# Side-chain substitutions in a nanobody designed against bacteriophage Gp15

Target, bacteriophage Gp15 protein: MFKLNDPLDDRVMINGEEHPIYMAFDNVMNALEAFEDKELSEADRLYVFLGTMLHDYGGDLLDTLDFETQVDIGKQIIEQINSEPIENQPVDLNGDPMPQPKRDGPQLVSFLLDAKYIYAAFMQAYGIDLIEQQGSLHWAKFSALINALPDNTLMRQIIDIRKTNLNEIKDKDEKKRIRKLQQQFSLDNKADSEEEGGDTYG

Starting nanobody, numbered sequentially along the chain: QVQLVESGGGLVQSGDSLRLSCTASGRTITFKSMGWYRQAPGKRRELVADIALLGDTNYADSVKGRFTISRDNTKDTVYLQMNSLKPEDTAVYYCNAVTLVFRNNYWGKGTQVTVSS

Backbone model:
Amino acid sequence: MFKLNDPLDDRVMINGEEHPIYMAFDNVMNALEAFEDKELSEADRLYVFLGTMLHDYGGDLLDTLDFETQVDIGKQIIEQINSEPIENQPVDLNGDPMPQPKRDGPQLVSFLLDAKYIYAAFMQAYGIDLIEQQGSLHWAKFSALINALPDNTLMRQIIDIRKTNLNEIKDKDEKKRIRKLQQQFSLDNKADSEEEGGDTYG
Amino acid sequence: QVQLVESGGGLVQSGDSLRLSCTASGRTITFKSMGWYRQAPGKRRELVADIALLGDTNYADSVKGRFTISRDNTKDTVYLQMNSLKPEDTAVYYCNAVTLVFRNNYWGKGTQVTVSS
Repeated sequence: MFKLNDPLDDRVMINGEEHPIYMAFDNVMNALEAFEDKELSEADRLYVFLGTMLHDYGGDLLDTLDFETQVDIGKQIIEQINSEPIENQPVDLNGDPMPQPKRDGPQLVSFLLDAKYIYAAFMQAYGIDLIEQQGSLHWAKFSALINALPDNTLMRQIIDIRKTNLNEIKDKDEKKRIRKLQQQFSLDNKADSEEEGGDTYG
Repeated sequence: QVQLVESGGGLVQSGDSLRLSCTASGRTITFKSMGWYRQAPGKRRELVADIALLGDTNYADSVKGRFTISRDNTKDTVYLQMNSLKPEDTAVYYCNAVTLVFRNNYWGKGTQVTVSS
């Protein structure tokens, strides 16, 4: 739980003893990439994740621990990464728990594809240079600041464009304008087929 | 973009078994949970089972002991083994996935399960 009168979480319990974990936002991003590495087994994904979060790259600590203990450490760290549970701010429900079964919700943010927009937004809104804050800015602060981005940042405007329901727009010209903006900022176009044009030069 | 694709639904008799699967395709992303909801005609959508990234499971009381959820994170796939099916299990079953960082909800289109007596 994120409390202003408490130190931010940077510890896990291993066999009854506290050990530091490295909660800078960039280290957390690097650690989470382990779960997306399709060439690793599930056990190896956890091992790499833990090594990154504990800075145990040689395995001096991890290689002394059985798998059940590694899973327990992983759960503690994931819980700290998820420091603000949805029930504290249930606005995502909109009072409407009836999801639309024919459509997935739009992806709103990509750390990879929106990196420059996020960087610019933090500089504009907070005076925070995220490159200079690597190794330093705690994940809980980073997460809270992303969630609080002001309306006058481009990143916030892109999020709002991506989540706009075109069917709720009555003005045909405004609907057409928003549709074009959604195409411009679509994460689907940049992530999928855009790459290299299908290798047509080789 | 992330798409959830369900398979394994169908028409079976009371007492039979079915296995549902759901695969997330598209952009690689970490899900803190994947699971199954169901909606019978005239009823609200309800949780059936979910499974967390590191394996913790949760089941609705009405399916405990009969249904088993499992997850293969290397394939971004979640499975629901449904044993001892009852007519009351008749519903459209929807796959759900919740992202770790931004808690985005993704839903499948649903697969019909019909259990005749």

All structures and binding changes described here came from a computational model, and none was measured.

Trial 1. With phenylalanine in place of Thr30 in CDR1, the nanobody was predicted to bind worse than the starting design. Threonine had made two hydrogen bonds to the target's Glu36, one involving backbone. The variant could not be placed reliably on the target, so its contacts were unknown, but losing the hydroxyl probably disturbed that pairing.

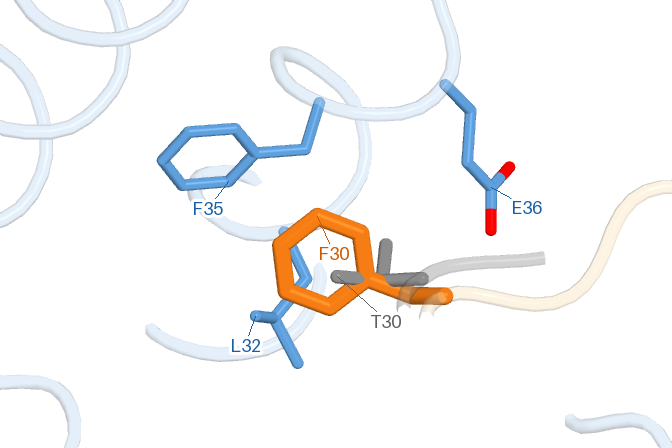
Phenylalanine (orange) in place of Thr30 (gray), with target residues Leu32, Phe35 and Glu36 in blue. The close-ups each come from a single predicted structure, whose polar contacts are dashed; the text follows the consensus of the predictions, so the two can differ.

Trial 2. Valine in place of Phe102 in CDR3 greatly reduced predicted binding. The phenyl ring had rested against the target's Val109 and Phe111, and no dependable complex emerged without it. Valine is also hydrophobic, but was probably too short to cover the same surface.

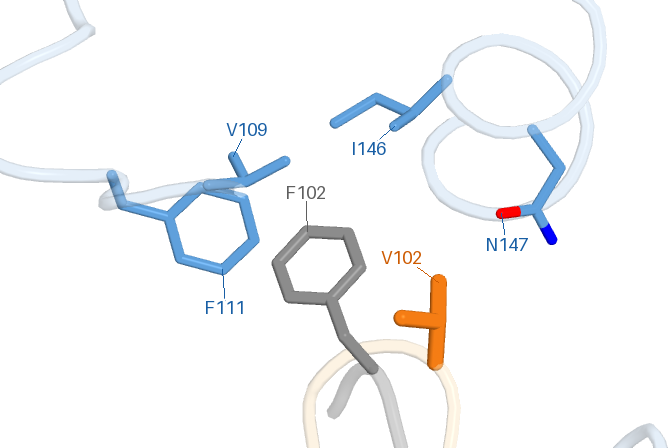
Valine in place of Phe102, overlaid on the earlier pose beside target Val109 and Phe111.

Trial 3. With serine in place of Val101, also in CDR3, predicted affinity fell sharply. Valine had nestled against two aromatic target residues, Phe111 and Trp139. The variant's position was uncertain, but a small polar side chain seemed a poor partner for those rings.

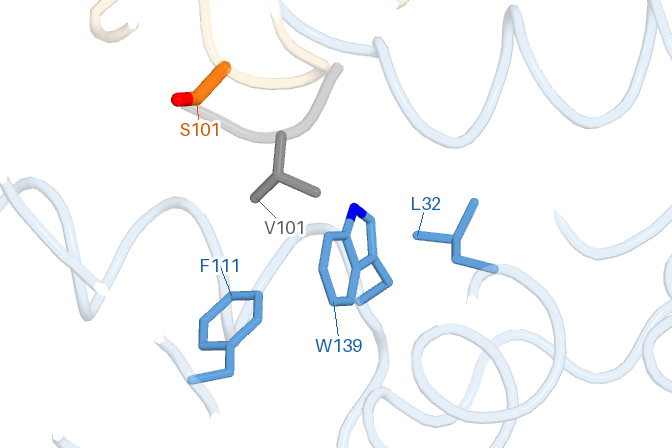
Serine in place of Val101, overlaid on the earlier pose beside target Phe111 and Trp139.

Trial 4. Alanine in place of Val101 gave a design predicted to bind far worse, with no trustworthy placement. Alanine adds no polar group, so serine's hydroxyl was unlikely to be the whole problem. Packing against the target's Phe111 and Trp139 apparently needed the bulk of valine's two methyl groups.

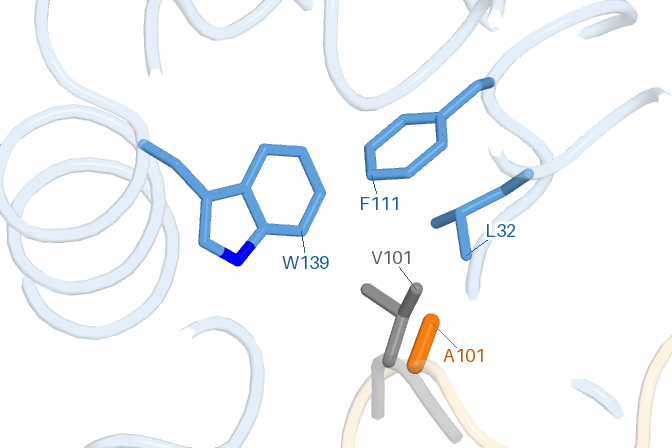
Alanine in place of Val101, overlaid on the earlier pose beside target Phe111 and Trp139.

Trial 5. Arginine in place of Thr28 in CDR1 greatly reduced predicted binding. Threonine had lain against the target's Glu36, where a salt bridge might have seemed possible, yet the variant gave no reliable complex. Repulsion from the target's nearby Lys38 was one possible cause. The starting sequence remained the best design so far.

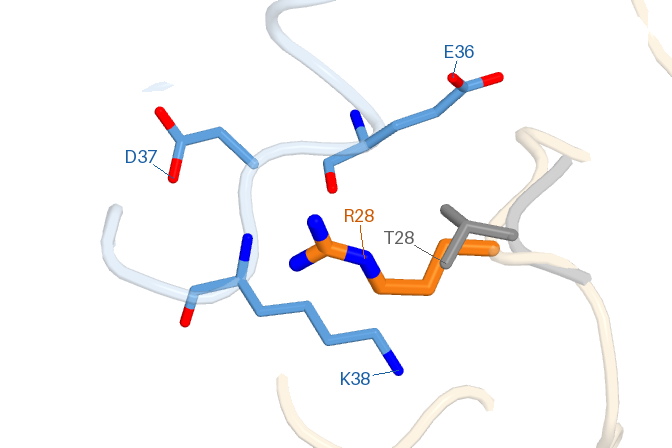
Arginine in place of Thr28, overlaid on the earlier pose beside target Glu36, Asp37 and Lys38.

Trial 6. Phenylalanine in place of Asn104 in CDR3 improved predicted binding. Asparagine had only grazed the target's Pro106 and Leu108, whereas the ring settled against Gln107 and Leu108, probably burying more nonpolar surface. Elsewhere, binder Asn73 gained a hydrogen bond to target Glu42 and binder Tyr106 met target Pro106, while binder Arg103 lost its bond to the backbone of target Asn82. The substitution was carried forward.

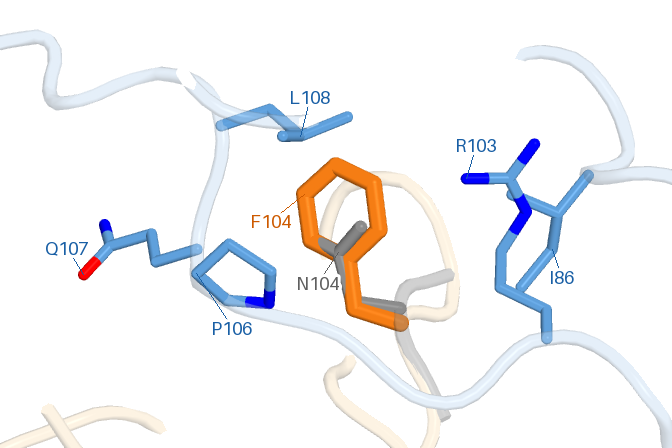
Phenylalanine in place of Asn104, with target Ile86, Pro106, Gln107 and Leu108.

Trial 7. With tyrosine in place of Thr28, predicted binding was essentially unchanged from the best design so far. The ring only brushed the target's Glu36, against which threonine had packed. There was evidently room for a large neutral side chain, but little for it to do, and Thr28 stayed.

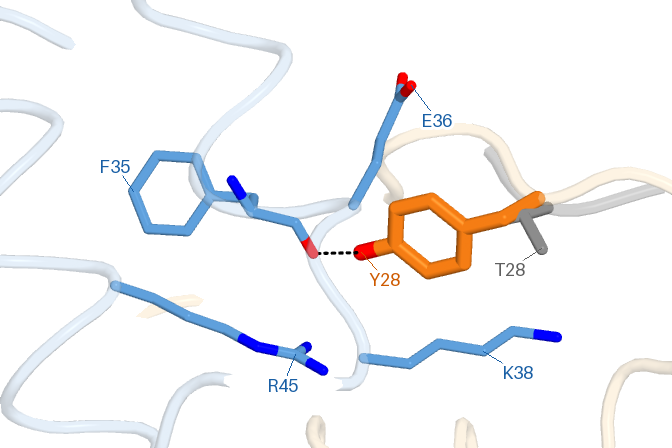
Tyrosine in place of Thr28, with target Phe35, Glu36 and Lys38.

Trial 8. With asparagine in place of Arg103 in CDR3, predicted affinity rose. Arginine had made only glancing contact with the target's Asn82 and Pro85. Asparagine hydrogen-bonded to the backbone of target Ser83, and binder Lys32 gained a hydrogen bond to target Asn82. Simply removing a long, charged side chain with no partner may have helped the loop settle. The variant, carrying Asn103 and Phe104, became the best design so far.

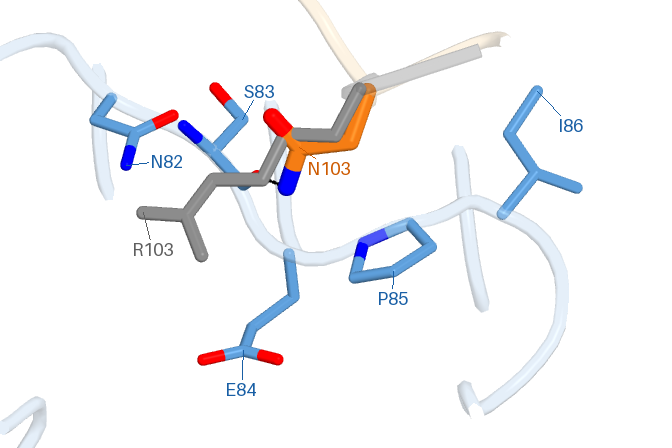
Asparagine in place of Arg103, with target Asn82, Ser83 and Pro85.

Trial 9. Glycine in place of Asn103 left predicted binding about the same. Glycine made no lasting contact, so the bond to target Ser83 disappeared, while binder Phe102 gained contact with target Asn147. This suggested that the previous gain owed more to removing arginine than to asparagine's hydrogen bond, although the new packing may have compensated. Asn103 was retained.

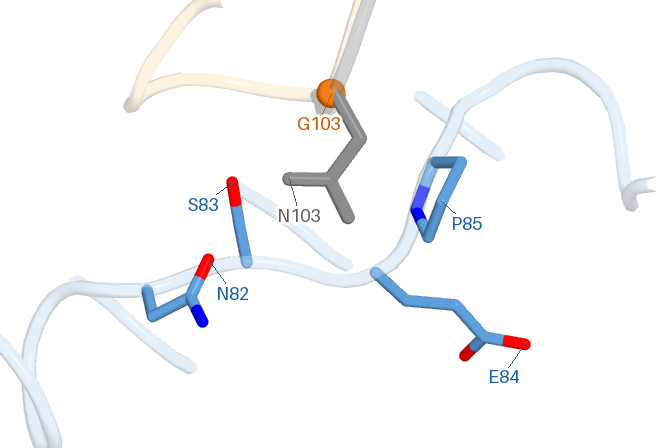
Glycine in place of Asn103, with target Asn82, Ser83, Glu84 and Pro85.

Trial 10. With glutamine in place of Leu100 in CDR3, the nanobody was predicted to bind far worse. Leucine had packed against the target's Asn82, and the variant had no credible docked arrangement. Although Asn82 is polar, the target's Leu32, Phe35 and Ile78 lay nearby, and an amide may have been costly to bury there.

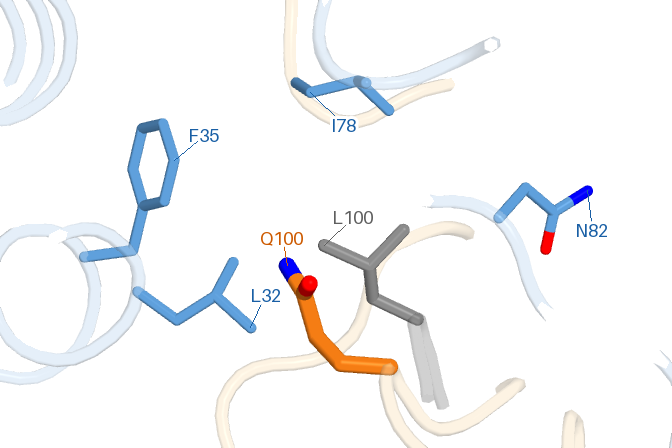
Glutamine in place of Leu100, overlaid on the earlier pose beside target Leu32, Phe35, Ile78 and Asn82.

Trial 11. Tyrosine in place of Phe102 made predicted affinity fall steeply. In the best design so far, phenylalanine sat among the target's Ser83, Ile86, Phe111, Ser143 and Ile146, whereas tyrosine lay against Val109 and Phe111. Binder Thr30 lost its backbone hydrogen bond with target Glu36, and binder Lys32 and Asn103 lost their bonds to target Asn82 and Ser83. The added hydroxyl probably did not fit the pocket, displacing the ring and straining other contacts.

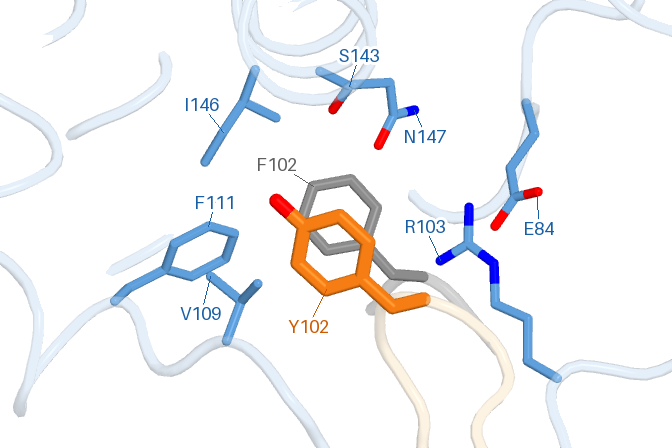
Tyrosine in place of Phe102, with target Val109, Phe111, Ser143 and Ile146.

Trial 12. Asparagine in place of Phe102 greatly reduced predicted binding. The small amide gave up the ring's packing and merely skimmed the target's Ile86 and Asn88. The nanobody shifted, and its Thr30, Lys32 and Asn103 lost the same hydrogen bonds as with tyrosine. Together, valine, tyrosine and asparagine suggested that this site needed a side chain both large and wholly nonpolar.

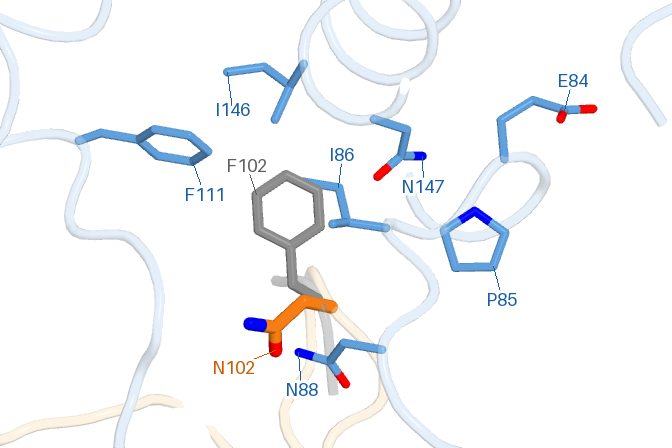
Asparagine in place of Phe102, with target Ile86, Asn88 and Phe111.

Trial 13. With glutamine in place of Leu54 in CDR2, predicted affinity fell markedly. Leucine had fitted against the target's helices at Leu46, Gly74, Lys75 and Ile78. The variant could not be positioned with confidence, but this largely nonpolar patch presumably offered an amide little in return for shedding its water.

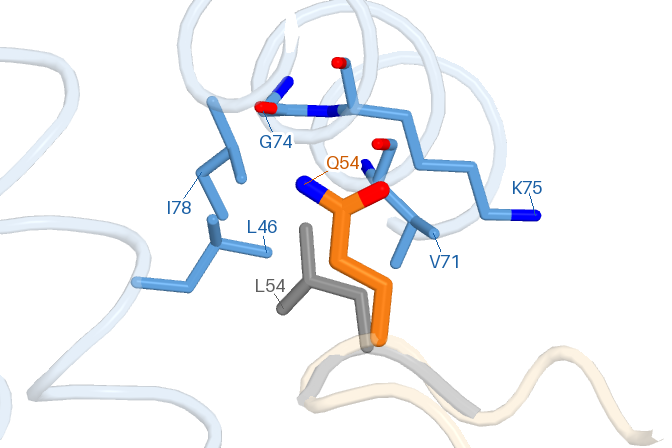
Glutamine in place of Leu54, overlaid on the earlier pose beside target Leu46, Gly74, Lys75 and Ile78.

Trial 14. Isoleucine in place of Thr30 reduced predicted binding. Threonine had touched the target's Phe35 and hydrogen-bonded to Glu36, while isoleucine packed against Leu32, Phe35 and Glu36 without those bonds. Binder Leu100 gained contact with target Ile81, but binder Phe102 and Tyr106 lost their packing against target Ser83 and Gln107, respectively. Isoleucine keeps threonine's branching but lacks its hydroxyl, so the extra packing apparently could not replace the hydrogen bonds.

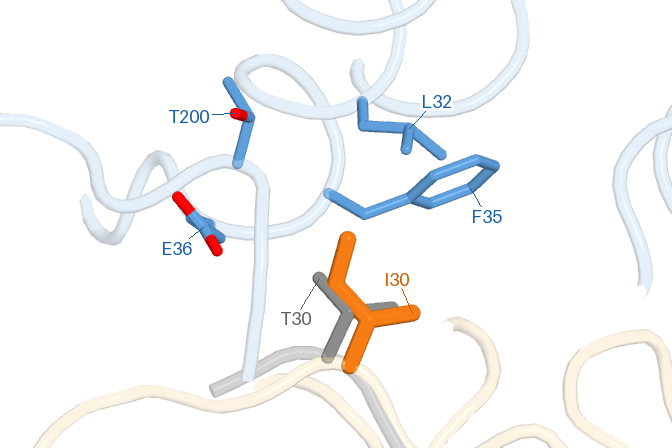
Isoleucine in place of Thr30, with target Leu32, Phe35 and Glu36.

Trial 15. Tyrosine in place of Leu100 produced a variant predicted to bind much worse. No reliable structure showed what replaced leucine's contact with the target's Asn82. Tyrosine is bulkier than leucine and, like glutamine, has a polar tip, so the position seemed to suit a nonpolar side chain of moderate size.

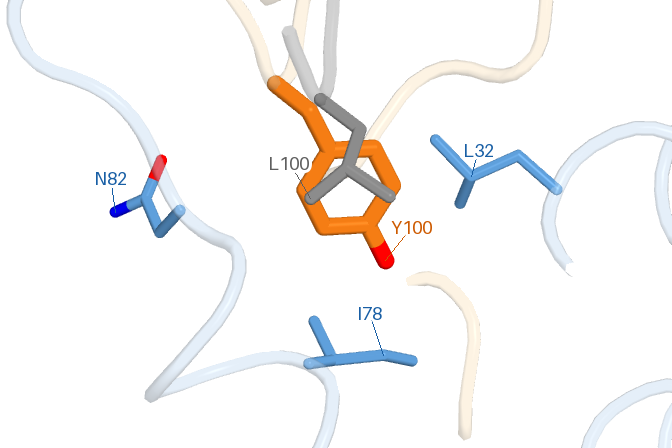
Tyrosine in place of Leu100, overlaid on the earlier pose beside target Leu32, Ile78 and Asn82.

Trial 16. With asparagine in place of Thr28, predicted binding was roughly unchanged. Threonine had packed against the target's Glu36 and hydrogen-bonded to Lys38, whereas asparagine scarcely reached Glu36. The nanobody shifted: its Arg27 lost a hydrogen bond to target Gln107 and packing against Leu187, and its Thr30 lost the backbone bond with Glu36. New contacts from binder Ile29, Leu100 and Tyr106 to target Gln107, Ile81 and Gly105, respectively, may have offset these losses. Thr28 was kept.

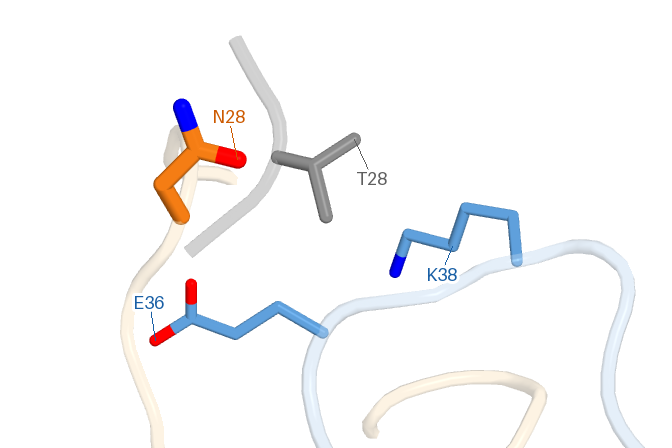
Asparagine in place of Thr28, with target Glu36 and Lys38.

Trial 17. With arginine in place of Ile29 in CDR1, predicted affinity fell. Isoleucine had lightly touched the target's Glu36 and Gln107, and arginine both packed against Gln107 and hydrogen-bonded to it. However, binder Arg27 lost its bonds to Gln107 and the backbone of target Leu187, and binder Phe102 lost contact with target Ser83. The new arginine appeared to compete with Arg27 for a partner, costing more than it added.

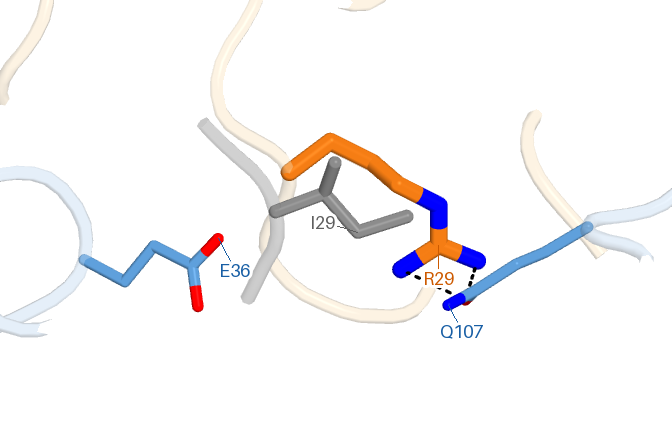
Arginine in place of Ile29, with target Glu36 and Gln107.

The best design overall came from trial 8 and combined asparagine in place of Arg103 with phenylalanine in place of Asn104. It was predicted to bind far better than the starting nanobody, and its interface was modelled with confidence.

Final nanobody: QVQLVESGGGLVQSGDSLRLSCTASGRTITFKSMGWYRQAPGKRRELVADIALLGDTNYADSVKGRFTISRDNTKDTVYLQMNSLKPEDTAVYYCNAVTLVFNFNYWGKGTQVTVSS

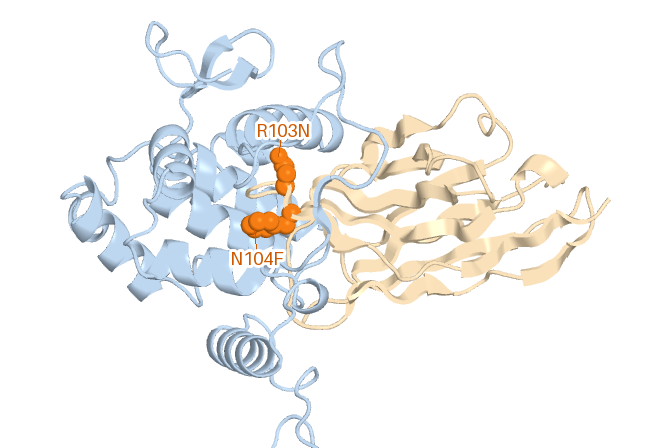
The whole final complex, with the target pale blue, the binder pale orange and the side chains of Asn103 and Phe104 as orange spheres.

Against Gp15, the predictions favored closely fitted hydrophobic side chains. In the binder's CDR3, that meant leucine at 100, valine at 101 against target Phe111 and Trp139, phenylalanine at 102 among target Ile86, Phe111 and Ile146, and phenylalanine at 104 against target Gln107 and Leu108. In CDR2, it meant leucine at 54 on the target's helices. Polar groups at 54 or 100 to 102, and smaller side chains at 101 or 102, were strongly disfavored, although many of those variants gave no reliable structure to show why.

Around this core, the predictions favored a small hydrogen-bonding side chain at binder position 30, facing target Glu36, and a small neutral residue at 103. The binder's Arg27 and Lys32 supplied further hydrogen bonds and its Asp56 formed a salt bridge with target Lys75, but none of these was tested by substitution. Position 28 accepted the neutral replacements tried, without benefit. Arginine was the residue to avoid at binder positions 28, 29 and 103, even where it could make a hydrogen bond of its own.